The binder covers a patch of β-strands and adjoining loops on a bacterial pyrimidine/purine nucleoside phosphorylase. This surface offers exposed backbone groups, a mix of acidic and basic side chains, and small nonpolar areas. The binder is an antibody Fv with a heavy chain (HC) and a light chain (LC), each numbered sequentially rather than by an antibody scheme. All structures and binding effects here are computed, not measured.

Target sequence: MNAPSAVSSDEKEGNRSMSQFENVTAVKKANIYFDGKVTSRTVIFADGTKKTLGIMLPGEYEFGTDTKEIMEIQAGELKVLLPGASEWLEINGTGEFTVPAGAKFKLDVRTVTDYCCSYISE

Starting design: VH: QVQLVQSGAEVKKPGASVKVSCKGSGYKFKYRYMHWVRQAPGQRLEWIGEIYPELAAAKYNQKFKGRVTLTVDISASTAYMELSSLRSEDTAVYYCAREVQKDFFYFDIWGQGTLVTVSS VL: DVVMTQSPLSLPVTPGEPASISCRSSQSLLYSNGSHSLNWYLQKPGQSPQLLIYGASNRASGVPDRFSGSGSGTDFTLKISRVEAEDVGVYYCMQSDFSSTTFGQGTKVEIK

Predicted structure:
Amino acid sequence: MNAPSAVSSDEKEGNRSMSQFENVTAVKKANIYFDGKVTSRTVIFADGTKKTLGIMLPGEYEFGTDTKEIMEIQAGELKVLLPGASEWLEINGTGEFTVPAGAKFKLDVRTVTDYCCSYISE
Amino acid sequence: QVQLVQSGAEVKKPGASVKVSCKGSGYKFKYRYMHWVRQAPGQRLEWIGEIYPELAAAKYNQKFKGRVTLTVDISASTAYMELSSLRSEDTAVYYCAREVQKDFFYFDIWGQGTLVTVSS
Amino acid sequence: DVVMTQSPLSLPVTPGEPASISCRSSQSLLYSNGSHSLNWYLQKPGQSPQLLIYGASNRASGVPDRFSGSGSGTDFTLKISRVEAEDVGVYYCMQSDFSSTTFGQGTKVEIK
């Protein structure tokens, strides 16, 4: 019979279950679109990468990208028309979609939507 | 530096097709929309369409009613505009232009133009 | 379709004098960031168009500060404070939205 060995102290971040960014530069000037219906705050990481944290109010929007963008929906009900797509992508609650660099996409936002956008250099 | 270099002038008969090329250099070709614009003698600039190279996703001015096809060859950094069923009214200089997407959408760099003459 | 209307269509000028070109759109060009999707191009004789002004009022790189753009909504103006001989050509306003791109008729600026 094998005796159990010493207890592992591998601790998950369950006590810190809230998603958050640490040690970032927060840009004081907000990004404001559509008379405040879409807003965001830029954060810059130590390696120089950027994300924005934002809110979209209900409405129809069109956006372009400079770099590739990964949109993470934290909470919201919306539809997305991605570049080259003929069908709208539905997001109900949480979700994620990617838009290539230099492209355009459409949003039909039905509820107040909380999002994080990541900017990817390729 | 960024350049758009187009293929040479063409003379075509009515009913023929023409394919104009536009080679981009000095930037990431696949990540910028390429637009096509024409100008008949003494006329205004007229937008033909756009293509997003990475997806080969194209949109067209409805006035061309499916006579125009936009394509790309990403490995050659080259966009193509093909116009079929040519008419004498299609005699024009055809331009490619690169779109910039920052705060606004505009064309920052244009090709030198390609004269297409349609005559019997 | 957004219709772009320029005036005048022909503008003879004397070097050193100011020039002004009007552009009107059939619908508002106000975009998401509070700017306007109105651009000005110059096509010099025998050349392809080149960008002068983007977003109604921003000069493109290398464009002399004698060129300025202004306006909002549906009414826009390009001004040249002192016309030079090299400024001759046809000036176009352009709008671009996510669906289409349209140009004004052009304003031919020439030395009289």

In the starting model, our first baseline, target K104 forms salt bridges with HC E50 and E99, while HC Y33, HC Q101, HC F105 and LC F98 pack around it. HC Y31 and Y52 cover the neighboring target stretch from P100 to A103, and HC L55 rests on target P83. CDR-L1 reaches the loop containing target F34.

HC Y33W is evaluated for its effect on binding, and the prediction is strongly unfavorable. The tyrosine lies against target A103 and K104 and hydrogen-bonds to the K104 backbone. With tryptophan, no reliable binding pose emerges. The larger ring, which lacks the hydroxyl, probably cannot reproduce that fit.

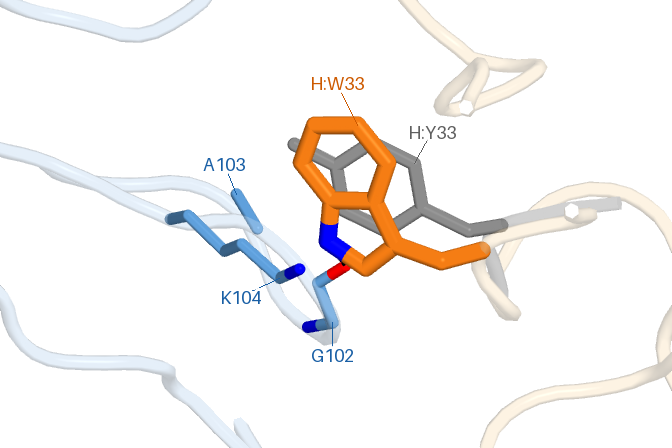
HC Y33W, with the old side chain in gray, the new one in orange, and target G102, A103 and K104 in blue. Throughout, dashed lines are the polar contacts of just the one model drawn; a bond that most other predictions lack is treated as absent in the text.

HC R32G is predicted to weaken binding greatly. The arginine has no steady target contact in this baseline, yet the variant cannot be placed with confidence. The contacts do not explain this, though glycine may loosen CDR-H1.

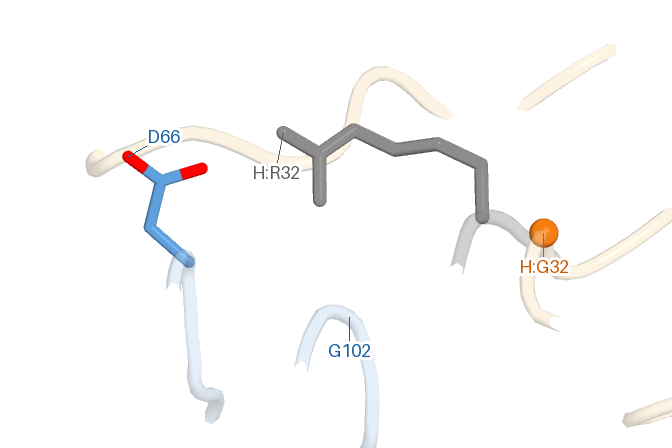
HC R32G, shown with target D66 and G102.

Should the binder carry HC Y52N, its affinity is expected to fall sharply. The tyrosine covers target P100, G102 and A103 and hydrogen-bonds to the backbone of target A101. Asparagine is presumably too short to do both jobs, and the modelled complex becomes uncertain.

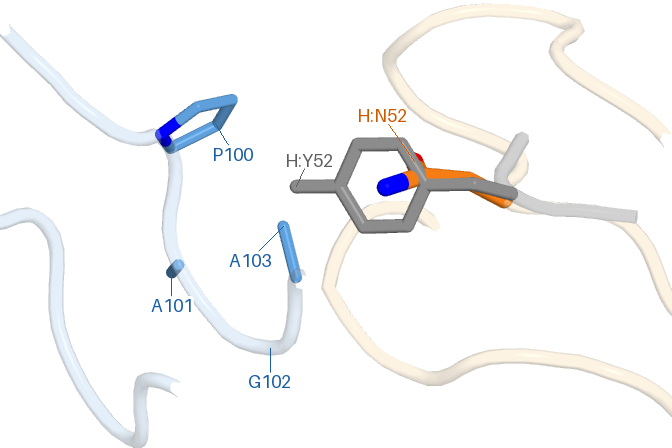
HC Y52N laid onto the baseline pose, with target P100, A101, G102 and A103.

Set against the baseline, LC S32L is computed to bind worse. The serine sits against target F34, and their backbones share a hydrogen bond. Leucine gives no dependable pose; its bulk may prevent so close an approach.

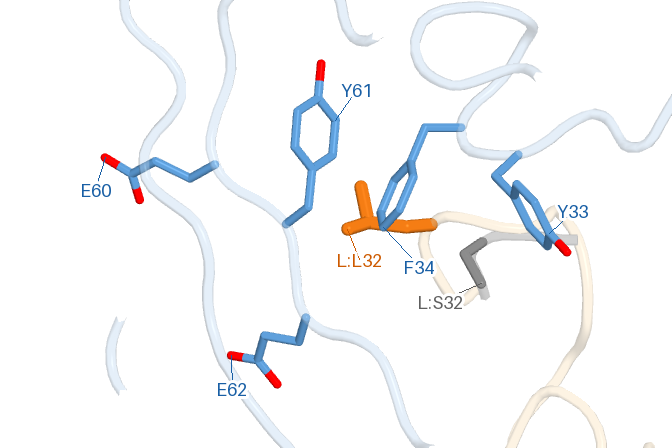
LC S32L laid onto the baseline pose, near target Y33, F34 and E62.

With HC E54A, predicted binding comes out much weaker than for the baseline. The glutamate only grazes target P100, so its direct contact does not account for the loss, or for the variant's uncertain placement.

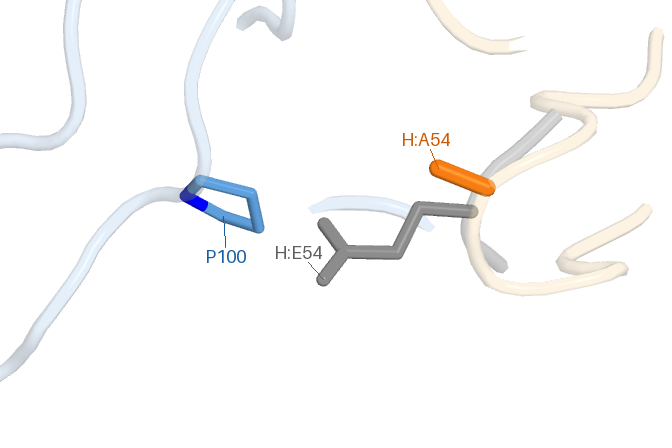
HC E54A, shown with target P100.

Should HC Y52R be made, recognition of the target is expected to deteriorate severely. No convincing pose replaces the tyrosine's fit along target P100 to A103. Arginine has the reach that asparagine lacks, so the two results together suggest that the aromatic ring and its hydroxyl matter more than length.

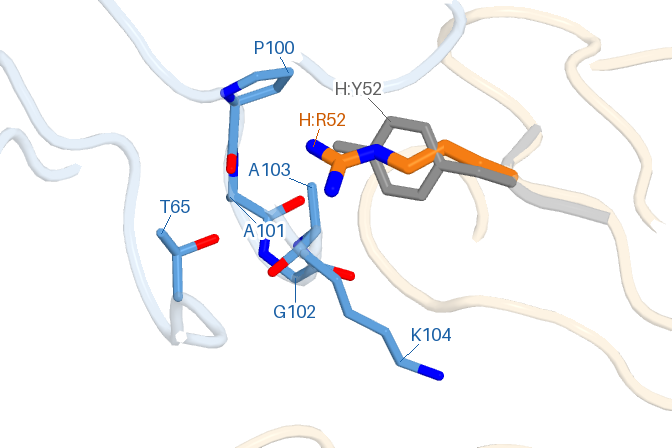
HC Y52R laid onto the baseline pose, with target T65 and P100 through K104.

For LC F98T, the computed verdict is strongly unfavorable. The phenylalanine presses against target E62, F63 and K104, whereas the threonine variant has no well-defined pose. A small polar side chain probably cannot cover the same area of strand.

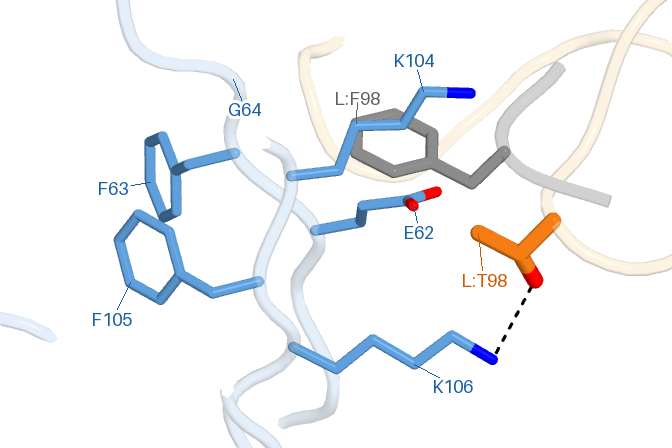
LC F98T, shown with target E62 to G64 and K104 to K106.

LC G34P is predicted to strengthen binding greatly. Glycine makes no steady contact, but proline rests on target F34. The pose shifts: HC F105 takes over from LC F98 against target F63, and LC S32 loses its packing on target F34. Proline adds nonpolar surface and restricts the backbone, and either could help. This variant becomes the baseline.

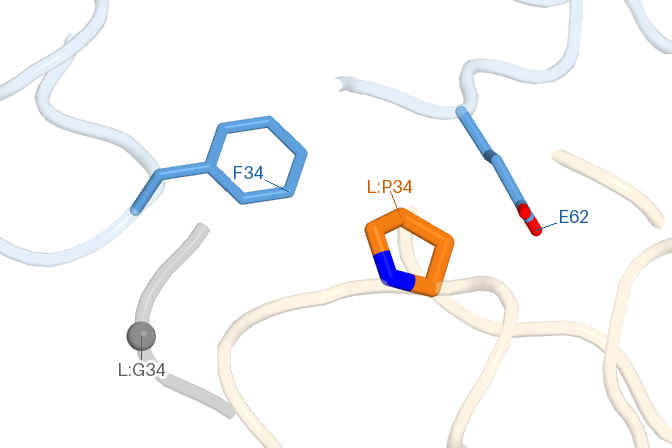
LC G34P, with the old binder laid onto the new pose beside target F34 and E62.

Should the binder carry HC K28D, its predicted affinity holds about steady. In the current baseline, the lysine hydrogen-bonds to the backbone of target E122. Aspartate makes no steady contact, and HC Y31 also loses its hydrogen bond to that residue. Bonds to the target's C-terminus thus seem to contribute little. The substitution is not kept.

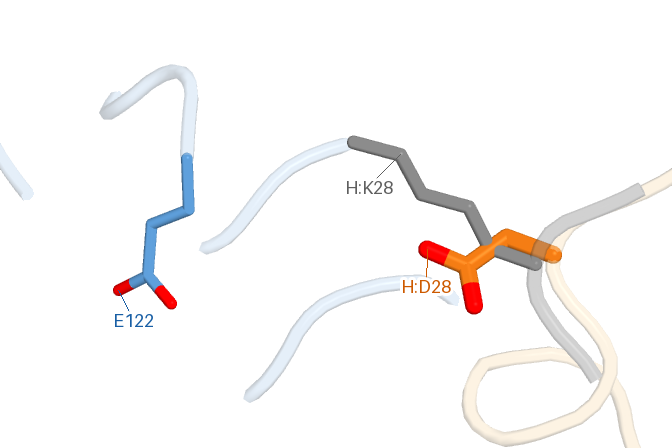
HC K28D, shown with target E122.

Relative to the baseline, HC K102Y is computed to bind far worse. The lysine merely brushes target G64, and the tyrosine variant cannot be positioned reliably. So light a contact explains little, although a rigid ring may be hard to accommodate here.

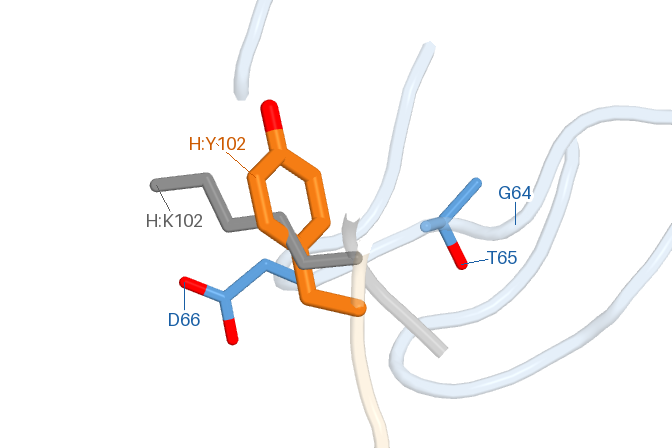
HC K102Y, shown with target G64, T65 and D66.

With HC K28N+E99L, modelled binding comes out stronger than for the baseline. At HC 28, asparagine gives up the hydrogen bond to target E122, and the one from HC Y31 goes too. At HC 99, leucine trades a salt bridge with target K104 for packing against it. HC Q101 gains a hydrogen bond to the target T65 backbone and contact with target A103, while the LC D97 backbone now bonds to target K104.

A lysine has a long hydrocarbon stem, so leucine plausibly suits it while HC E50 still pairs with the charge. Neither substitution is tested alone, however, so neither can take the credit. Both enter the baseline.

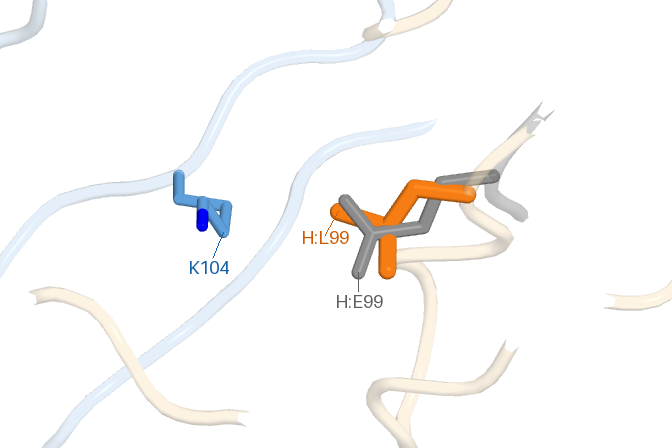
HC E99L, shown with target K104.

Should HC Y33A be made, recognition is predicted to deteriorate badly. Alanine just reaches target G102, losing the tyrosine's packing on target A103 and K104 and its bond to the K104 backbone. HC Y52 loses its hydrogen bond to target A101, and HC L55 and L99 lose their packing. New contacts from HC Y31, R32 and Y52 do not compensate. Since both larger and smaller replacements fare poorly, this site appears closely matched to tyrosine.

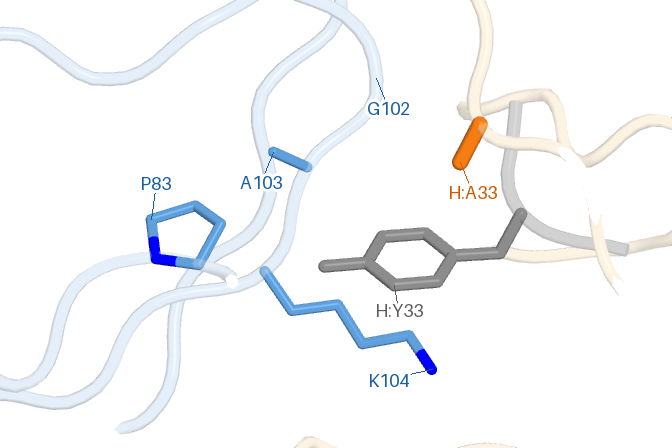
HC Y33A, shown with target P83, G102, A103 and K104.

HC R32G is evaluated again on the current baseline, and the prediction is strongly unfavorable. Here the arginine forms a salt bridge with target D66, and glycine leaves the pose unresolved. The same substitution also hurts when that bridge is absent, so a role in shaping the loop may be the common cause.

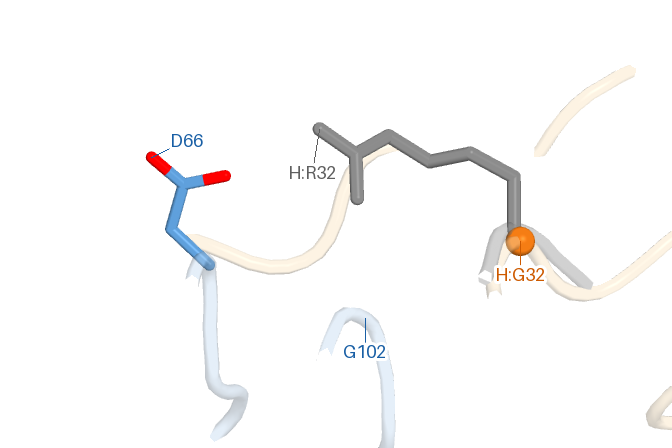
HC R32G laid onto the baseline pose, with target D66 and G102.

HC F105L + LC Y31F is predicted to weaken binding greatly. HC F105 lies against target F63 and K104, while LC Y31 only skims target E60 and E62. The variant yields no trustworthy pose. Loss of the HC ring is a plausible cause, but its effect cannot be separated from loss of the LC hydroxyl.

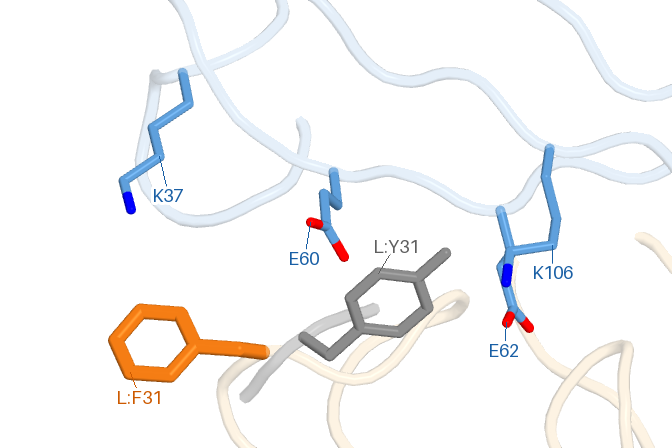
LC Y31F laid onto the baseline pose, with target K37, E60, E62 and K106.

Should the binder carry LC F98N, its affinity is expected to fall. The phenylalanine now spans target E62, L81, K104, F105 and K106, and its backbone hydrogen-bonds to target E62. Asparagine retains only the packing on target K106. The HC R32 salt bridge also disappears, as do the contacts of HC Q101 with target A103 and LC D97 with target K104. Like threonine, asparagine seems too small and polar for this broad site.

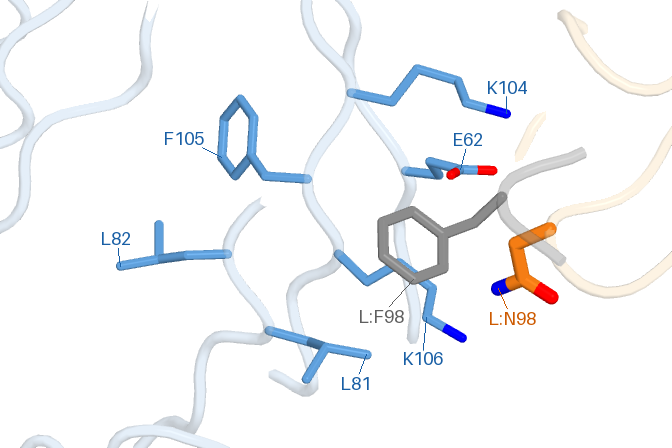
LC F98N, shown with target E62, L81 and K104 to K106.

Compared with the baseline, HC Q101T is computed to bind better. Threonine keeps the hydrogen bonds to the backbones of target T65 and G102, along with the packing on target G102 to K104. Its own backbone pairs with target T65 instead of G64, and HC F105 gains contact with target G64. The shorter, branched side chain may serve the same partners with less flexibility to lose. The substitution is carried forward.

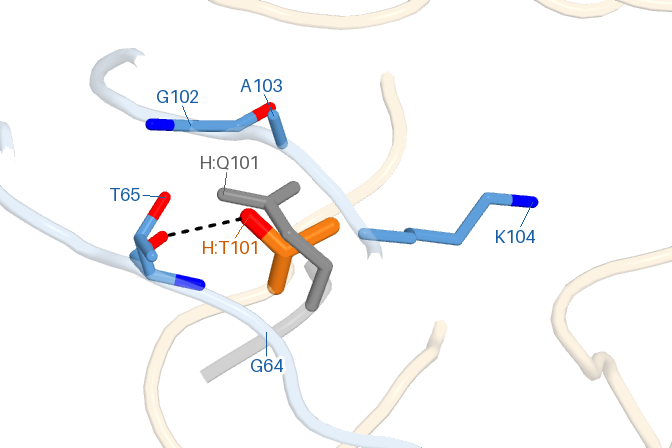
HC Q101T, shown with target G64, T65 and G102 to K104.

With LC Y31R, predicted binding comes out about equal to the baseline. The tyrosine here rests on target F34, whereas arginine makes only glancing contact with target F34, E60 and E62. LC P34 picks up packing on target F34, which may offset the loss. No salt bridge appears despite the nearby glutamates, and the baseline keeps its tyrosine.

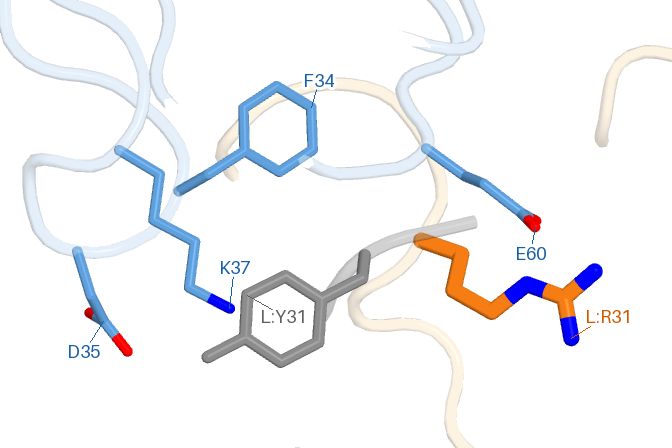
LC Y31R, shown with target F34, D35, K37 and E60.

The best design of the series carries HC K28N+E99L+Q101T and LC G34P. It is predicted to bind far better than the start, and its interface is modelled with confidence.

Final design: VH: QVQLVQSGAEVKKPGASVKVSCKGSGYNFKYRYMHWVRQAPGQRLEWIGEIYPELAAAKYNQKFKGRVTLTVDISASTAYMELSSLRSEDTAVYYCARLVTKDFFYFDIWGQGTLVTVSS VL: DVVMTQSPLSLPVTPGEPASISCRSSQSLLYSNPSHSLNWYLQKPGQSPQLLIYGASNRASGVPDRFSGSGSGTDFTLKISRVEAEDVGVYYCMQSDFSSTTFGQGTKVEIK

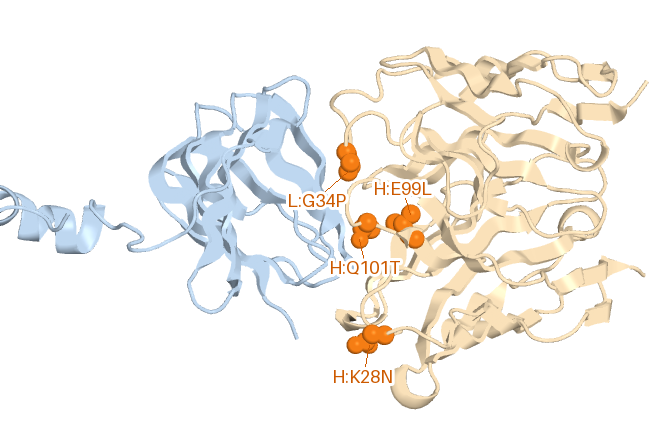
The final complex, with the target in pale blue, the binder in pale orange and the side chains that differ from the start as orange spheres.

The predictions favor a binder that surrounds target K104, meeting its charge with HC E50 and packing against it with HC Y33, HC L99, HC F105 and LC F98. They favor tyrosines at HC 33 and 52 and a compact threonine at HC 101, all of which combine packing with hydrogen bonds to the target's backbone. They also favor proline at LC 34, which lies against target E62 in the final model, and arginine at HC 32, opposite target D66.

HC 28 and LC 31 appear to leave some room for variation. The changes to avoid are replacing the tyrosines at HC 33 and 52, putting a small polar residue at LC 98, and adding bulk at LC 32 or a ring at HC 102. HC E54 is also best retained: a residue that scarcely meets the target can still matter greatly to predicted binding.